# Polar Anchors and Nonpolar Patches: A Three-Helix-Scale Problem on a Phage Tail Protein

The target is a bacterial phage tail protein, and the site studied here poses a mixed chemical problem. Nonpolar side chains from its strands lie close to a lysine, an arginine and an asparagine. A binder must therefore cover greasy surface without leaving charged and polar groups poorly matched. The binder is a 76-residue helical miniprotein. Every structure and every binding effect described below was computed; nothing was measured.

Target sequence: MAAKNETLINGVQLTASAVALYTSPVNGAGTRVVAFTATNSSAGTETYTLHVVPSGGSADSTNVLVKAKSLITNEDDEPVAIINHLIPPGGTISVLASTTLTIAVRASGIEFT

Starting binder sequence: SDYDWNPEDLRRFIRERRAQLRSLRRRLERVERARPGSERSRREQERERRAFEQAIRDTQEFLRMFQEALEELERS

This is the structural model for those sequences.
């Protein structure tokens, strides 16, 4: 078994549309998310929505892990639902916020080959 | 960065996942013991319960993978 520690998302401000911020390599054996943090650095209350989307799929209600979770100013969140979650090969971490450039996310994990 | 894991790293990772699993189970127990006072609070509790159950399943699967890898390394 081969594995490597990786920064999956290196500090990214979200947009209001679900955007794939990380794609597990299509030729690998998947990725396990070890840490994920969302932080609201804006002046108002905002929400974020987190999906783990299978290869070739779209962000929708069948693959949501966090739906419109509220964060007040300077609040961070480490969602339970993504702890050690498998991202299949070609799958994505797709995230959005209620308002563009209000919430930042970071993620790290282990990619397997 | 790439690396191959050796038995010591796998044992450490297994210990960490076991501790994580214990923590998740304790947190789920606290969620299950709560007595919600409203329908909204009940729905929130149920979402939280499902999230912890998912994390427990994912952590168990991850732990098994490292245990199997360690067994393979120790056989060779």
């Amino acid at each position: 078994m081969a594995a490597k520690n990786e920064t999956l998302i290196n500090g990214v401000q979200l947009t209001a549309s679900a955007v794939a911020l990380y794609t597990s390599p299509v030729n690998g054996a998947g990725t396990r998310v070890v840490a994920f943090t969302a932080t609201n650095s804006s002046a108002g209350t905002e929400t974020y929505t987190l999906h783990v989307v299978p290869s070739g799929g779209s962000a929708d209600s069948t693959n949501v892990l966090v739906k419109a979770k509220s964060l007040i100013t300077n609040e961070d969140d480490e969602p339970v639902a993504i702890i050690n979650h498998l991202i299949p090969p070609g799958g994505t971490i797709s995230v959005l916020a209620s308002t563009t450039l209000t919430i930042a996310v970071r993620a790290s994990g282990i990619e397997f080959t | 960065s790439d690396y191959d894991w050796n038995p010591e790293d796998l044992r450490r990772f297994i210990r960490e996942r076991r501790a994580q699993l214990r923590s998740l189970r304790r947190r789920l127990e606290r969620v299950e013991r709560a007595r919600p006072g409203s329908e909204r609070s009940r729905r929130e509790q149920e979402r939280e319960r499902r999230a912890f159950e998912q994390a427990i399943r994912d952590t168990q699967e991850f732990l098994r993978m490292f245990q199997e890898a360690l067994e393979e390394l120790e056989r060779s």

In the starting model, the binder's N-terminal loop met one end of the site. Its Asp2 formed a salt bridge with the target's Lys4, and its Trp5 covered the target's Met1, Ala3, Ile110 and Phe112. Helix 2 supplied most of the rest: Phe62 lay against the target's Arg32, Asn84 and Phe112, while Thr59 hydrogen-bonded to Asn84. From helix 1, Gln20 also hydrogen-bonded to Asn84. This design was the first current lead.

## The N-terminal loop and the face of helix 2

The first variant carried D2W, T59S and F62D. The interaction between the target and this variant was predicted to suffer severely, and the lead stayed in place. The substitutions altered the Lys4 salt bridge, the Asn84 hydrogen bond and the aromatic contact with Phe112, but the model found no dependable arrangement from which new contacts could be read. A likely contributor was the charge that F62D placed beside nonpolar Phe112.

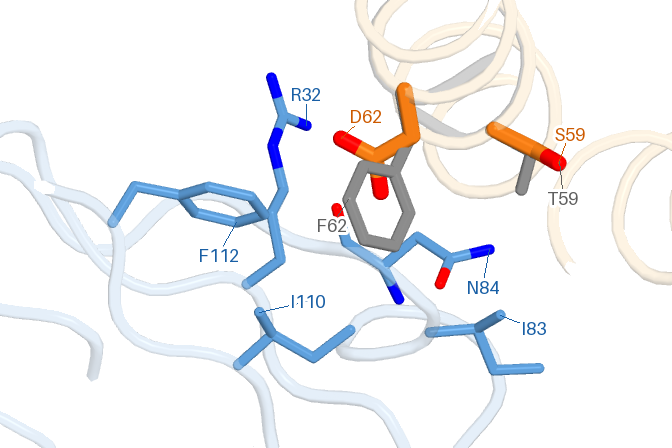
Close-up of F62D and T59S with the target's Arg32, Ile83, Asn84, Ile110 and Phe112; the old side chains are gray, the new ones orange and the target's residues blue. Only one of the repeated predictions is pictured each time, with dashes for its possible hydrogen bonds; the text goes by what most predictions agree on, which may be fewer bonds.

The next variant combined W5M in the loop with D58S on helix 2. Binding with W5M and D58S was predicted to improve, and the pair became the current lead. Met5 kept contact with the target's Met1 and Ala3, adding a backbone-to-backbone hydrogen bond with Met1, but gave up Ile110 and Phe112. Ser58 retained its backbone hydrogen bond to Arg32 and its contact with Asn84, while losing those with His85. Gln54 gained contact with Ala81. This balance of gains and losses does not clearly explain the improvement.

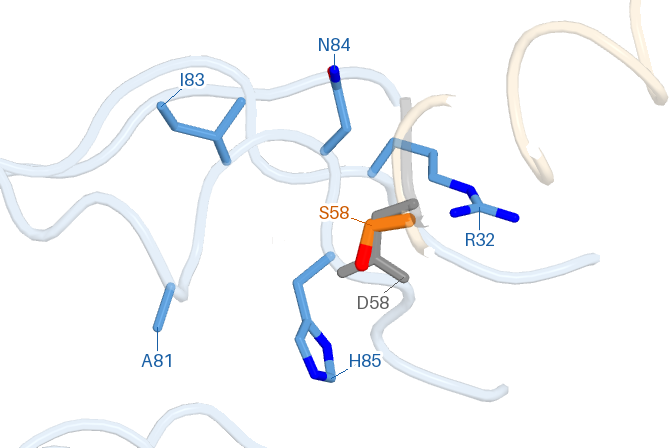
Close-up of D58S with the target's Arg32, Ala81, Ile83, Asn84 and His85.

Y3I, D4W and A55I were then introduced together. The predicted effect on binding was strongly unfavorable, so the lead was retained. Tyr3 had shared a backbone hydrogen bond with the target's Ala3; Ile3 only grazed Lys4 and Asn5. Trp4 covered Ala2, Ala3 and Lys4, and Ile55 kept the Val80 contact of Ala55. The binder shifted, bringing Phe13 and Phe62 onto Ile110 and Phe62 onto Val34, but Met5 lost Met1 and Ala51 lost Ala81. The added nonpolar contact did not account for so large a decline.

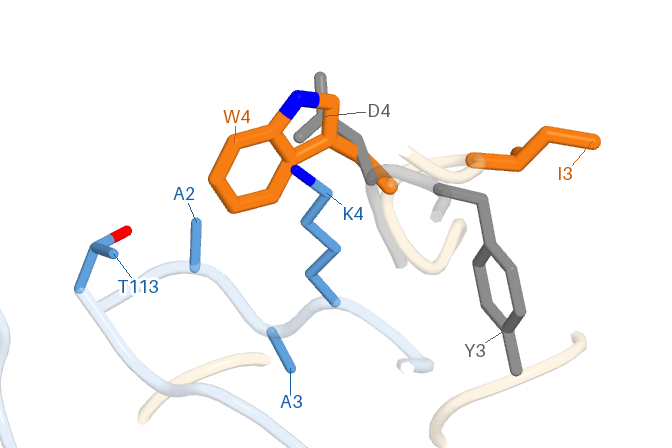
Close-up of D4W and Y3I with the target's Ala2, Ala3, Lys4 and Thr113.

## Helix 1 and the region around Met1

E16F on helix 1 was paired with E72A near the end of helix 2. Our model suggested that E16F and E72A together hindered recognition of the target, and the lead did not change. Neither glutamate had made a steady contact. Phe16 reached the target's Val34, a sensible nonpolar match, while Ala72 remained uninvolved. Elsewhere, Met5 lost Met1 and Gln54 lost Ala81. The new contact was evidently not enough, though the contacts alone do not show why.

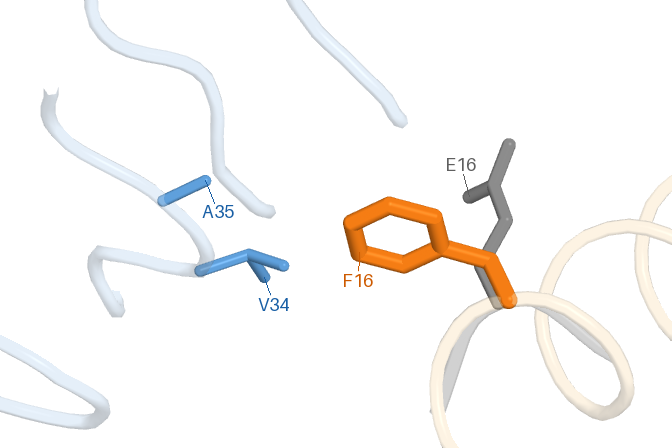
Close-up of E16F with the target's Val34 and Ala35.

Q20H and F62E came next, one on each helix. The interaction between the target and this variant was predicted to suffer badly; the lead stood. Gln20 had hydrogen-bonded to Asn84, and Phe62 had covered Arg32, Asn84 and Phe112. No reliable new placement emerged for either replacement. Glutamate could in principle attract Arg32, but its charge was probably a poor substitute for an aromatic ring against Phe112.

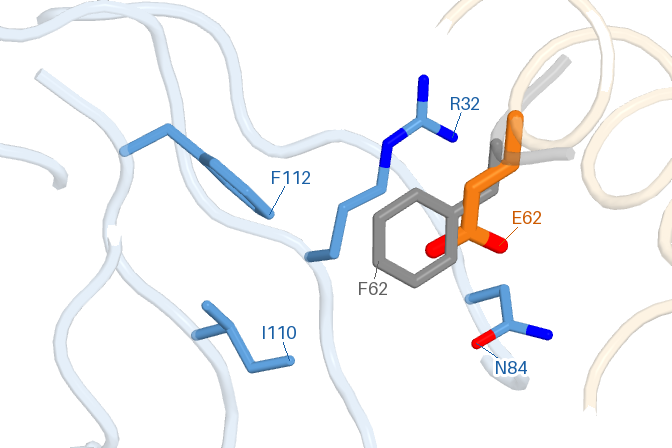
Close-up of F62E with the target's Arg32, Asn84, Ile110 and Phe112.

The following variant carried S1D in the loop and A69Y on helix 2. Binding with S1D and A69Y was predicted to worsen, and the lead was kept. Asp1, like Ser1, only brushed Ala3 and Lys4. Tyr69 turned a marginal contact into a fuller one, covering the target's Met1 and hydrogen-bonding to its backbone. Met5, however, lost both its backbone hydrogen bond and its packing there. The bulky tyrosine may simply have replaced one Met1 contact with another.

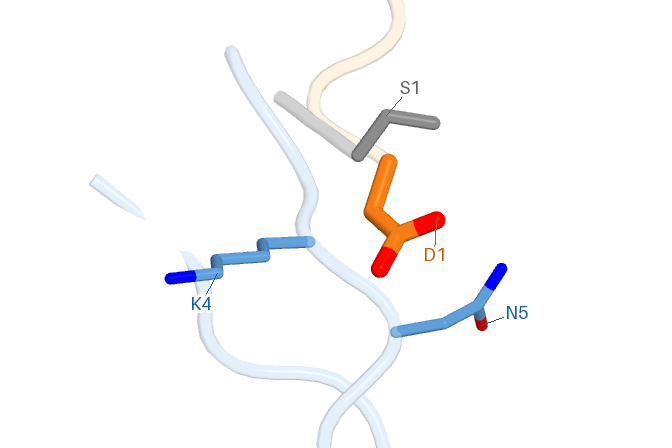
Close-up of S1D with the target's Lys4 and Asn5.

## Nonpolar contacts along helix 2

F52T, E61I and F66M changed three helix 2 positions. The predicted effect on binding was essentially null, so the lead remained. Thr52 made only marginal contact with Val80, which Phe52 had covered. Ile61 lay against Arg32, which Glu61 had barely reached, and Met66 lost Met1 and kept only a light touch on Phe112. Met5 also lost Met1. In the loop, Asp2 packed against the target's Glu6 and hydrogen-bonded to the backbone of Thr7, while Tyr3 exchanged its backbone partner Ala3 for Asn5. These loop gains may have offset the losses.

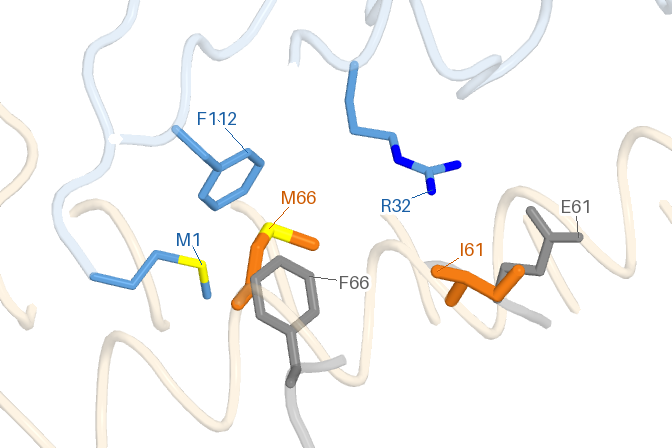
Close-up of F66M and E61I with the target's Met1, Arg32 and Phe112.

D2P, L24T and A69I were tried together. Our model suggested that this combination strongly hindered recognition of the target, and the lead was unchanged. Asp2 had lain against Lys4, but Pro2 made no steady contact. Thr24 likewise lost Leu24's light touch on Val80 and Ile83. Ile69 covered Met1, and both Phe13 and Phe66 gained Ile110, yet Tyr3 lost its backbone bond to Ala3 and Met5 lost Met1. Removing a negative charge beside Lys4 plausibly contributed.

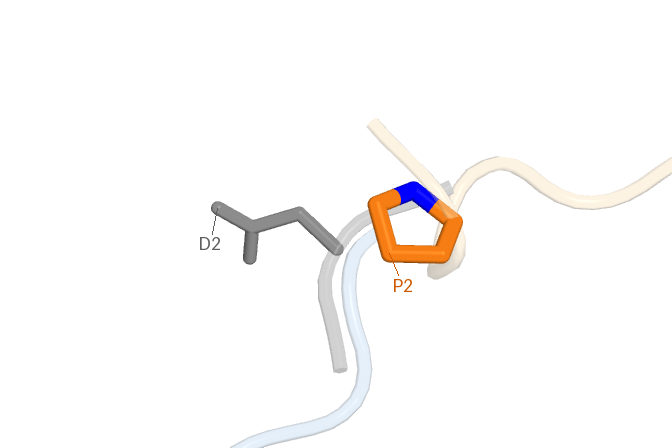
Close-up of D2P, with no target residue close enough to be drawn.

L24A on helix 1 was joined by A51Y on helix 2. The interaction between the target and this variant was predicted to suffer greatly, leaving the lead in place. Ala24 lost the marginal contacts of Leu24. Tyr51 moved from Ala81, the partner of Ala51, to Val80, and the binder shifted. Tyr3 gained hydrogen bonding and packing with Asn5 but lost its backbone bond to Ala3; Met5 lost Met1. Tyrosine's much greater size may have disturbed the close approach that alanine allowed.

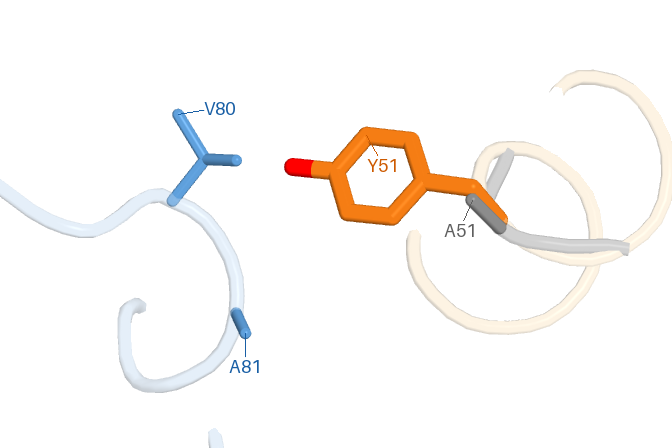
Close-up of A51Y with the target's Val80 and Ala81.

## The small residues of helix 2 and their neighbors

R17F and A55V formed the next variant. Binding with R17F and A55V was predicted to worsen sharply, and the lead was retained. Arg17 had barely touched Asn84, whereas Ala55 had lain against Val80. The model gave no trustworthy placement for either new side chain. Valine's added bulk at a close contact is one possible cause, but R17F cannot be excluded.

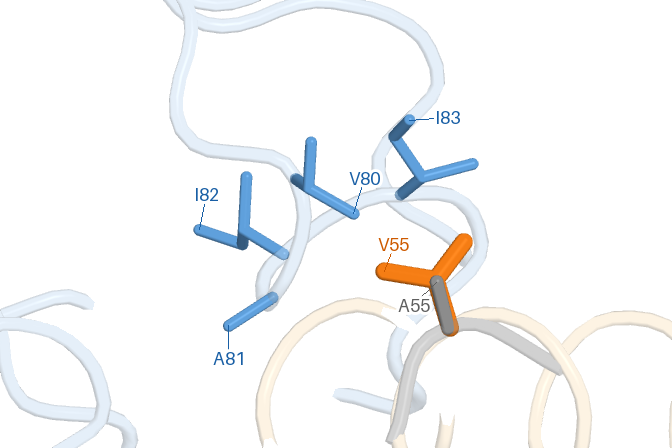
Close-up of A55V with the target's Val80, Ala81, Ile82 and Ile83.

T59M and F62Q altered neighboring contacts on helix 2. The predicted effect on binding was strongly unfavorable; the lead stayed as it was. Thr59 had hydrogen-bonded to Asn84, and Phe62 had covered Arg32, Asn84 and Phe112. No convincing new interface was found. Glutamine carries no charge, but its polar end was probably still ill suited to the nonpolar surface that phenylalanine had covered.

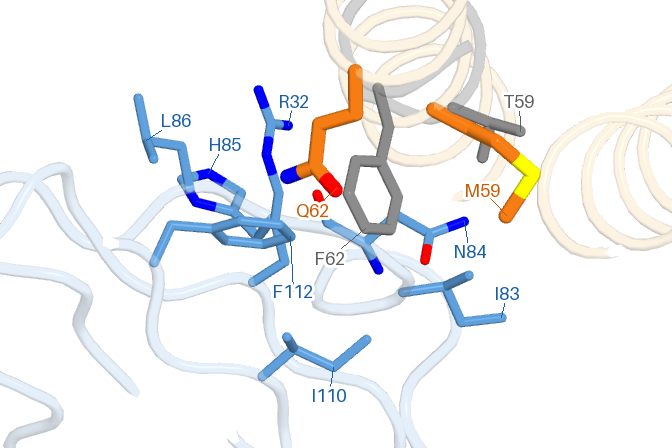
Close-up of F62Q and T59M with the target's Arg32, Ile83, Asn84, His85, Leu86, Ile110 and Phe112.

D4E, L10P and A51Y were introduced together. Our model suggested that they greatly hindered recognition of the target, so the lead held its position. Glu4 made only slight contacts, as Asp4 had, and Pro10 lost Leu10's light touch on Met1. Tyr51 now covered both Val80 and Ala81, but Tyr3 lost Ala3 and Met5 lost Met1. Proline tends to disrupt helices, so L10P may have been costly whatever Tyr51 did.

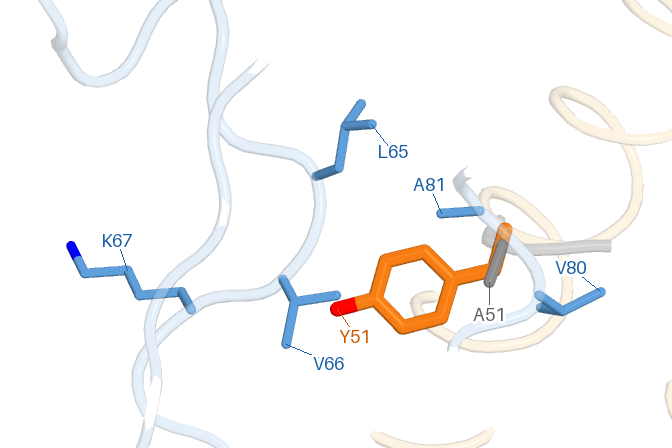
Close-up of A51Y with the target's Leu65, Val66, Lys67, Val80 and Ala81.

## Asn84 and the Lys4–Ile110 end

Q20D and L24V changed two helix 1 positions. The interaction between the target and this variant was predicted to suffer severely, and the lead was kept. Gln20 had hydrogen-bonded to Asn84, while Leu24 had only grazed Val80 and Ile83. No dependable replacement contacts could be assigned. Aspartate is shorter than glutamine and charged, so it may have matched Asn84 less well.

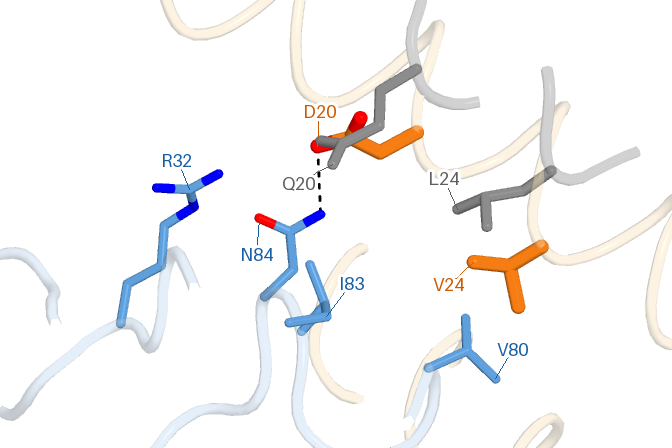
Close-up of Q20D and L24V with the target's Arg32, Val80, Ile83 and Asn84.

Y3D, F13E and F66L spanned the loop and both helices. Binding with these three substitutions was predicted to improve, and they were carried into a new current lead. Asp3 gave up Tyr3's backbone bond to Ala3 and lightly touched Lys4. Glu13 reached Ile110, where Phe13 had made no steady contact, and Leu66 kept Phe112 but lost Met1. As the binder shifted, Met5 exchanged Met1 for a backbone hydrogen bond with Ala3 and contacts with Lys4 and Ile110; Gln54 lost Ala81. Asp3's negative charge near Lys4 may have helped, but the three effects were not separated.

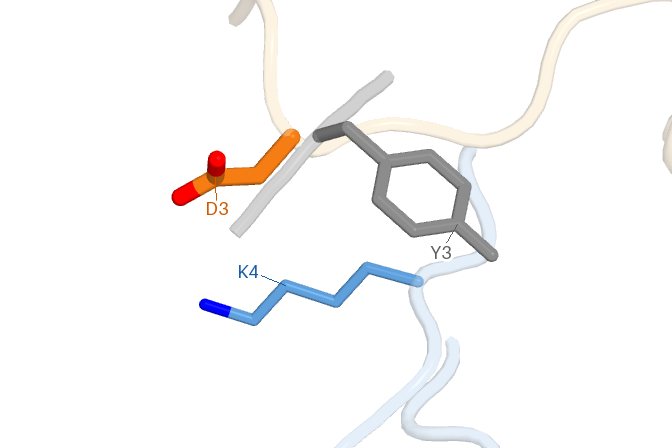
Close-up of Y3D with the target's Lys4.

D4E and A51N were then placed on this new lead. The predicted effect on binding was null, and the lead was retained. Glu4 made the same slight contacts with Ala2, Ala3 and Lys4 as Asp4, and Asn51 covered Val80 and Ala81 as Ala51 had. D4E preserved the negative charge, which fits the steady outcome.

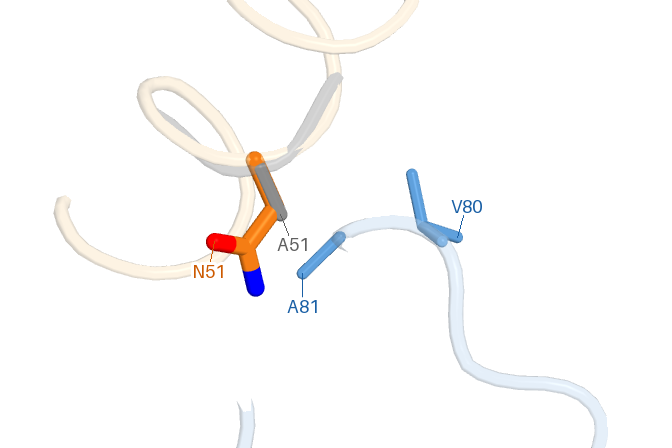
Close-up of A51N with the target's Val80 and Ala81.

## Phe62 and its surroundings

L10K, A55F and F62W enlarged or charged three positions. Our model suggested that they strongly hindered recognition of the target, and the lead did not move. Leu10 had only grazed Ala3, Ala55 had covered Ile83, and Phe62 now spanned Arg32, Val34, Asn84, Ile110 and Phe112. No credible new arrangement appeared. Trp62 was still aromatic, so excess bulk there or at Phe55 is a plausible cause, though L10K remains a confounder.

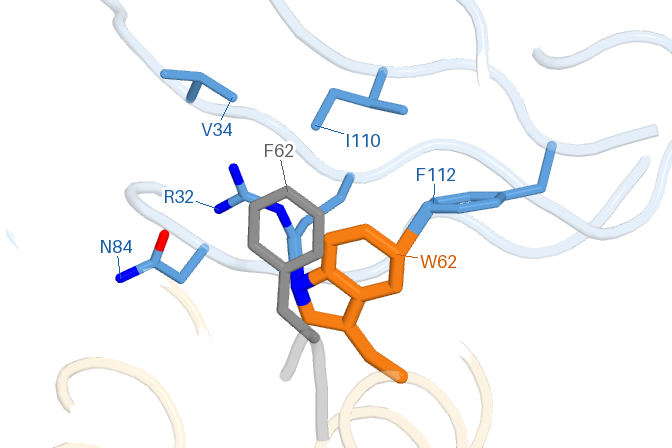
Close-up of F62W with the target's Arg32, Val34, Asn84, Ile110 and Phe112.

L24M, R27M and F62M brought in three methionines. The interaction between the target and this variant was predicted to be unaffected overall, so the lead stood. Met62 kept Arg32, Asn84 and Ile110 but released Val34 and Phe112. Met24 only grazed Ile83, Met27 lost a slight touch on Val80, and contacts from Met5 to Lys4 and Ala55 to Ile83 disappeared. Methionine's nonpolar character probably helped position 62 tolerate the change.

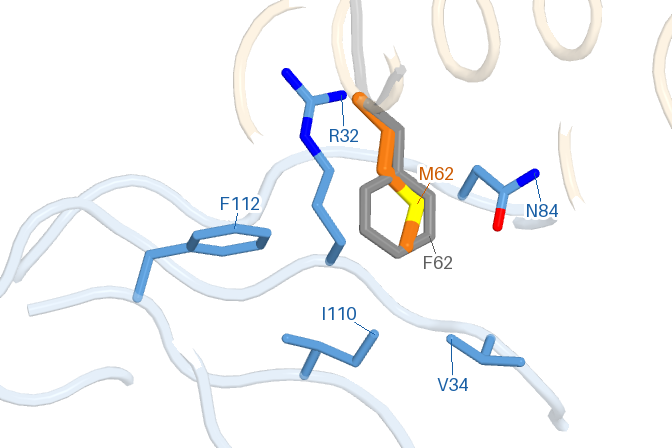
Close-up of F62M with the target's Arg32, Val34, Asn84, Ile110 and Phe112.

L10R, F52M and F62R were combined on the same lead. Binding with this variant was predicted to worsen drastically, and the lead was retained. Phe52 had covered Val80, and Phe62 had spanned its five-residue patch; the model offered no reliable new contacts. Arg62 would have brought positive charge toward the target's Arg32, a likely source of repulsion.

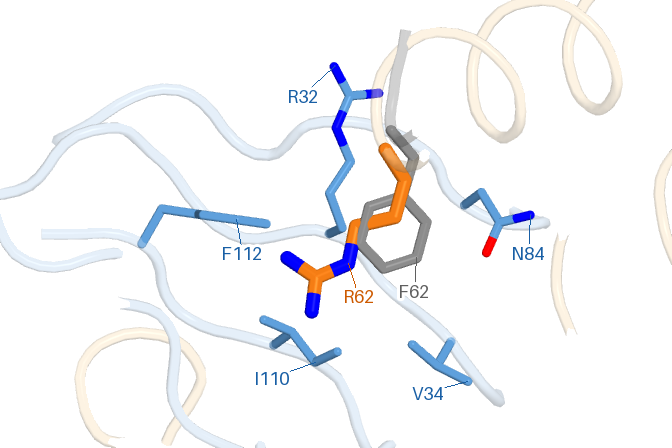
Close-up of F62R with the target's Arg32, Val34, Asn84, Ile110 and Phe112.

The overall best design was therefore the lead carrying W5M, D58S, Y3D, F13E and F66L. Its predicted binding was far better than that of the starting design.

Final binder sequence: SDDDMNPEDLRREIRERRAQLRSLRRRLERVERARPGSERSRREQERERRAFEQAIRSTQEFLRMLQEALEELERS

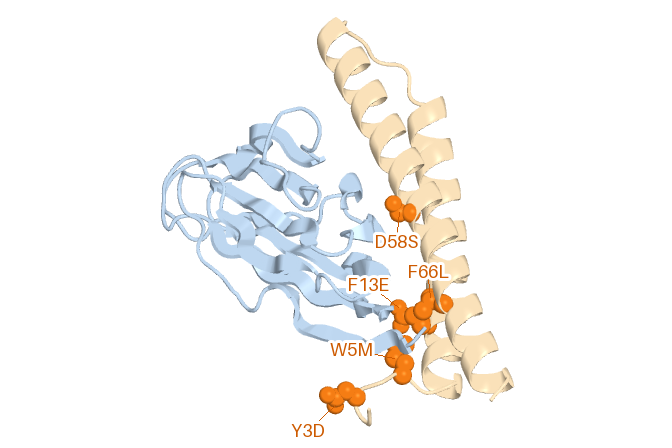
The whole final complex, with the target pale blue, the binder pale orange and the side chains that differ from the start shown as orange spheres.

## What this target wants from a binder

The predictions favored a nonpolar side chain at position 62, facing the target's Arg32, Val34, Asn84, Ile110 and Phe112. Phenylalanine served in the best design, and methionine was tolerated in combination. Aspartate, glutamate, glutamine and arginine all appeared in strongly unfavorable variants and are best avoided; tryptophan did too, but alongside other risky changes.

Near Asn84, the predictions favored keeping Gln20 and Thr59, which both hydrogen-bond to it. Their replacements always failed in company, so neither requirement is proven. Ser58 adds a backbone hydrogen bond to Arg32. Glu61 forms a salt bridge with Arg32 in the final model, although isoleucine was tolerated there within a neutral combination.

Around Val80, Ala81 and Ile83, small residues at positions 51 and 55 look safest. Asn51 was tolerated, whereas Tyr51 and every larger residue tried at position 55 came in strongly unfavorable variants. In the loop, Met5 suits the Ala3, Lys4 and Ile110 surface, and acidic residues near Lys4 are a reasonable choice. Leu66 offers a nonpolar partner for Phe112. More contact is not automatically better: several variants gained nonpolar contacts and were still predicted to bind less well.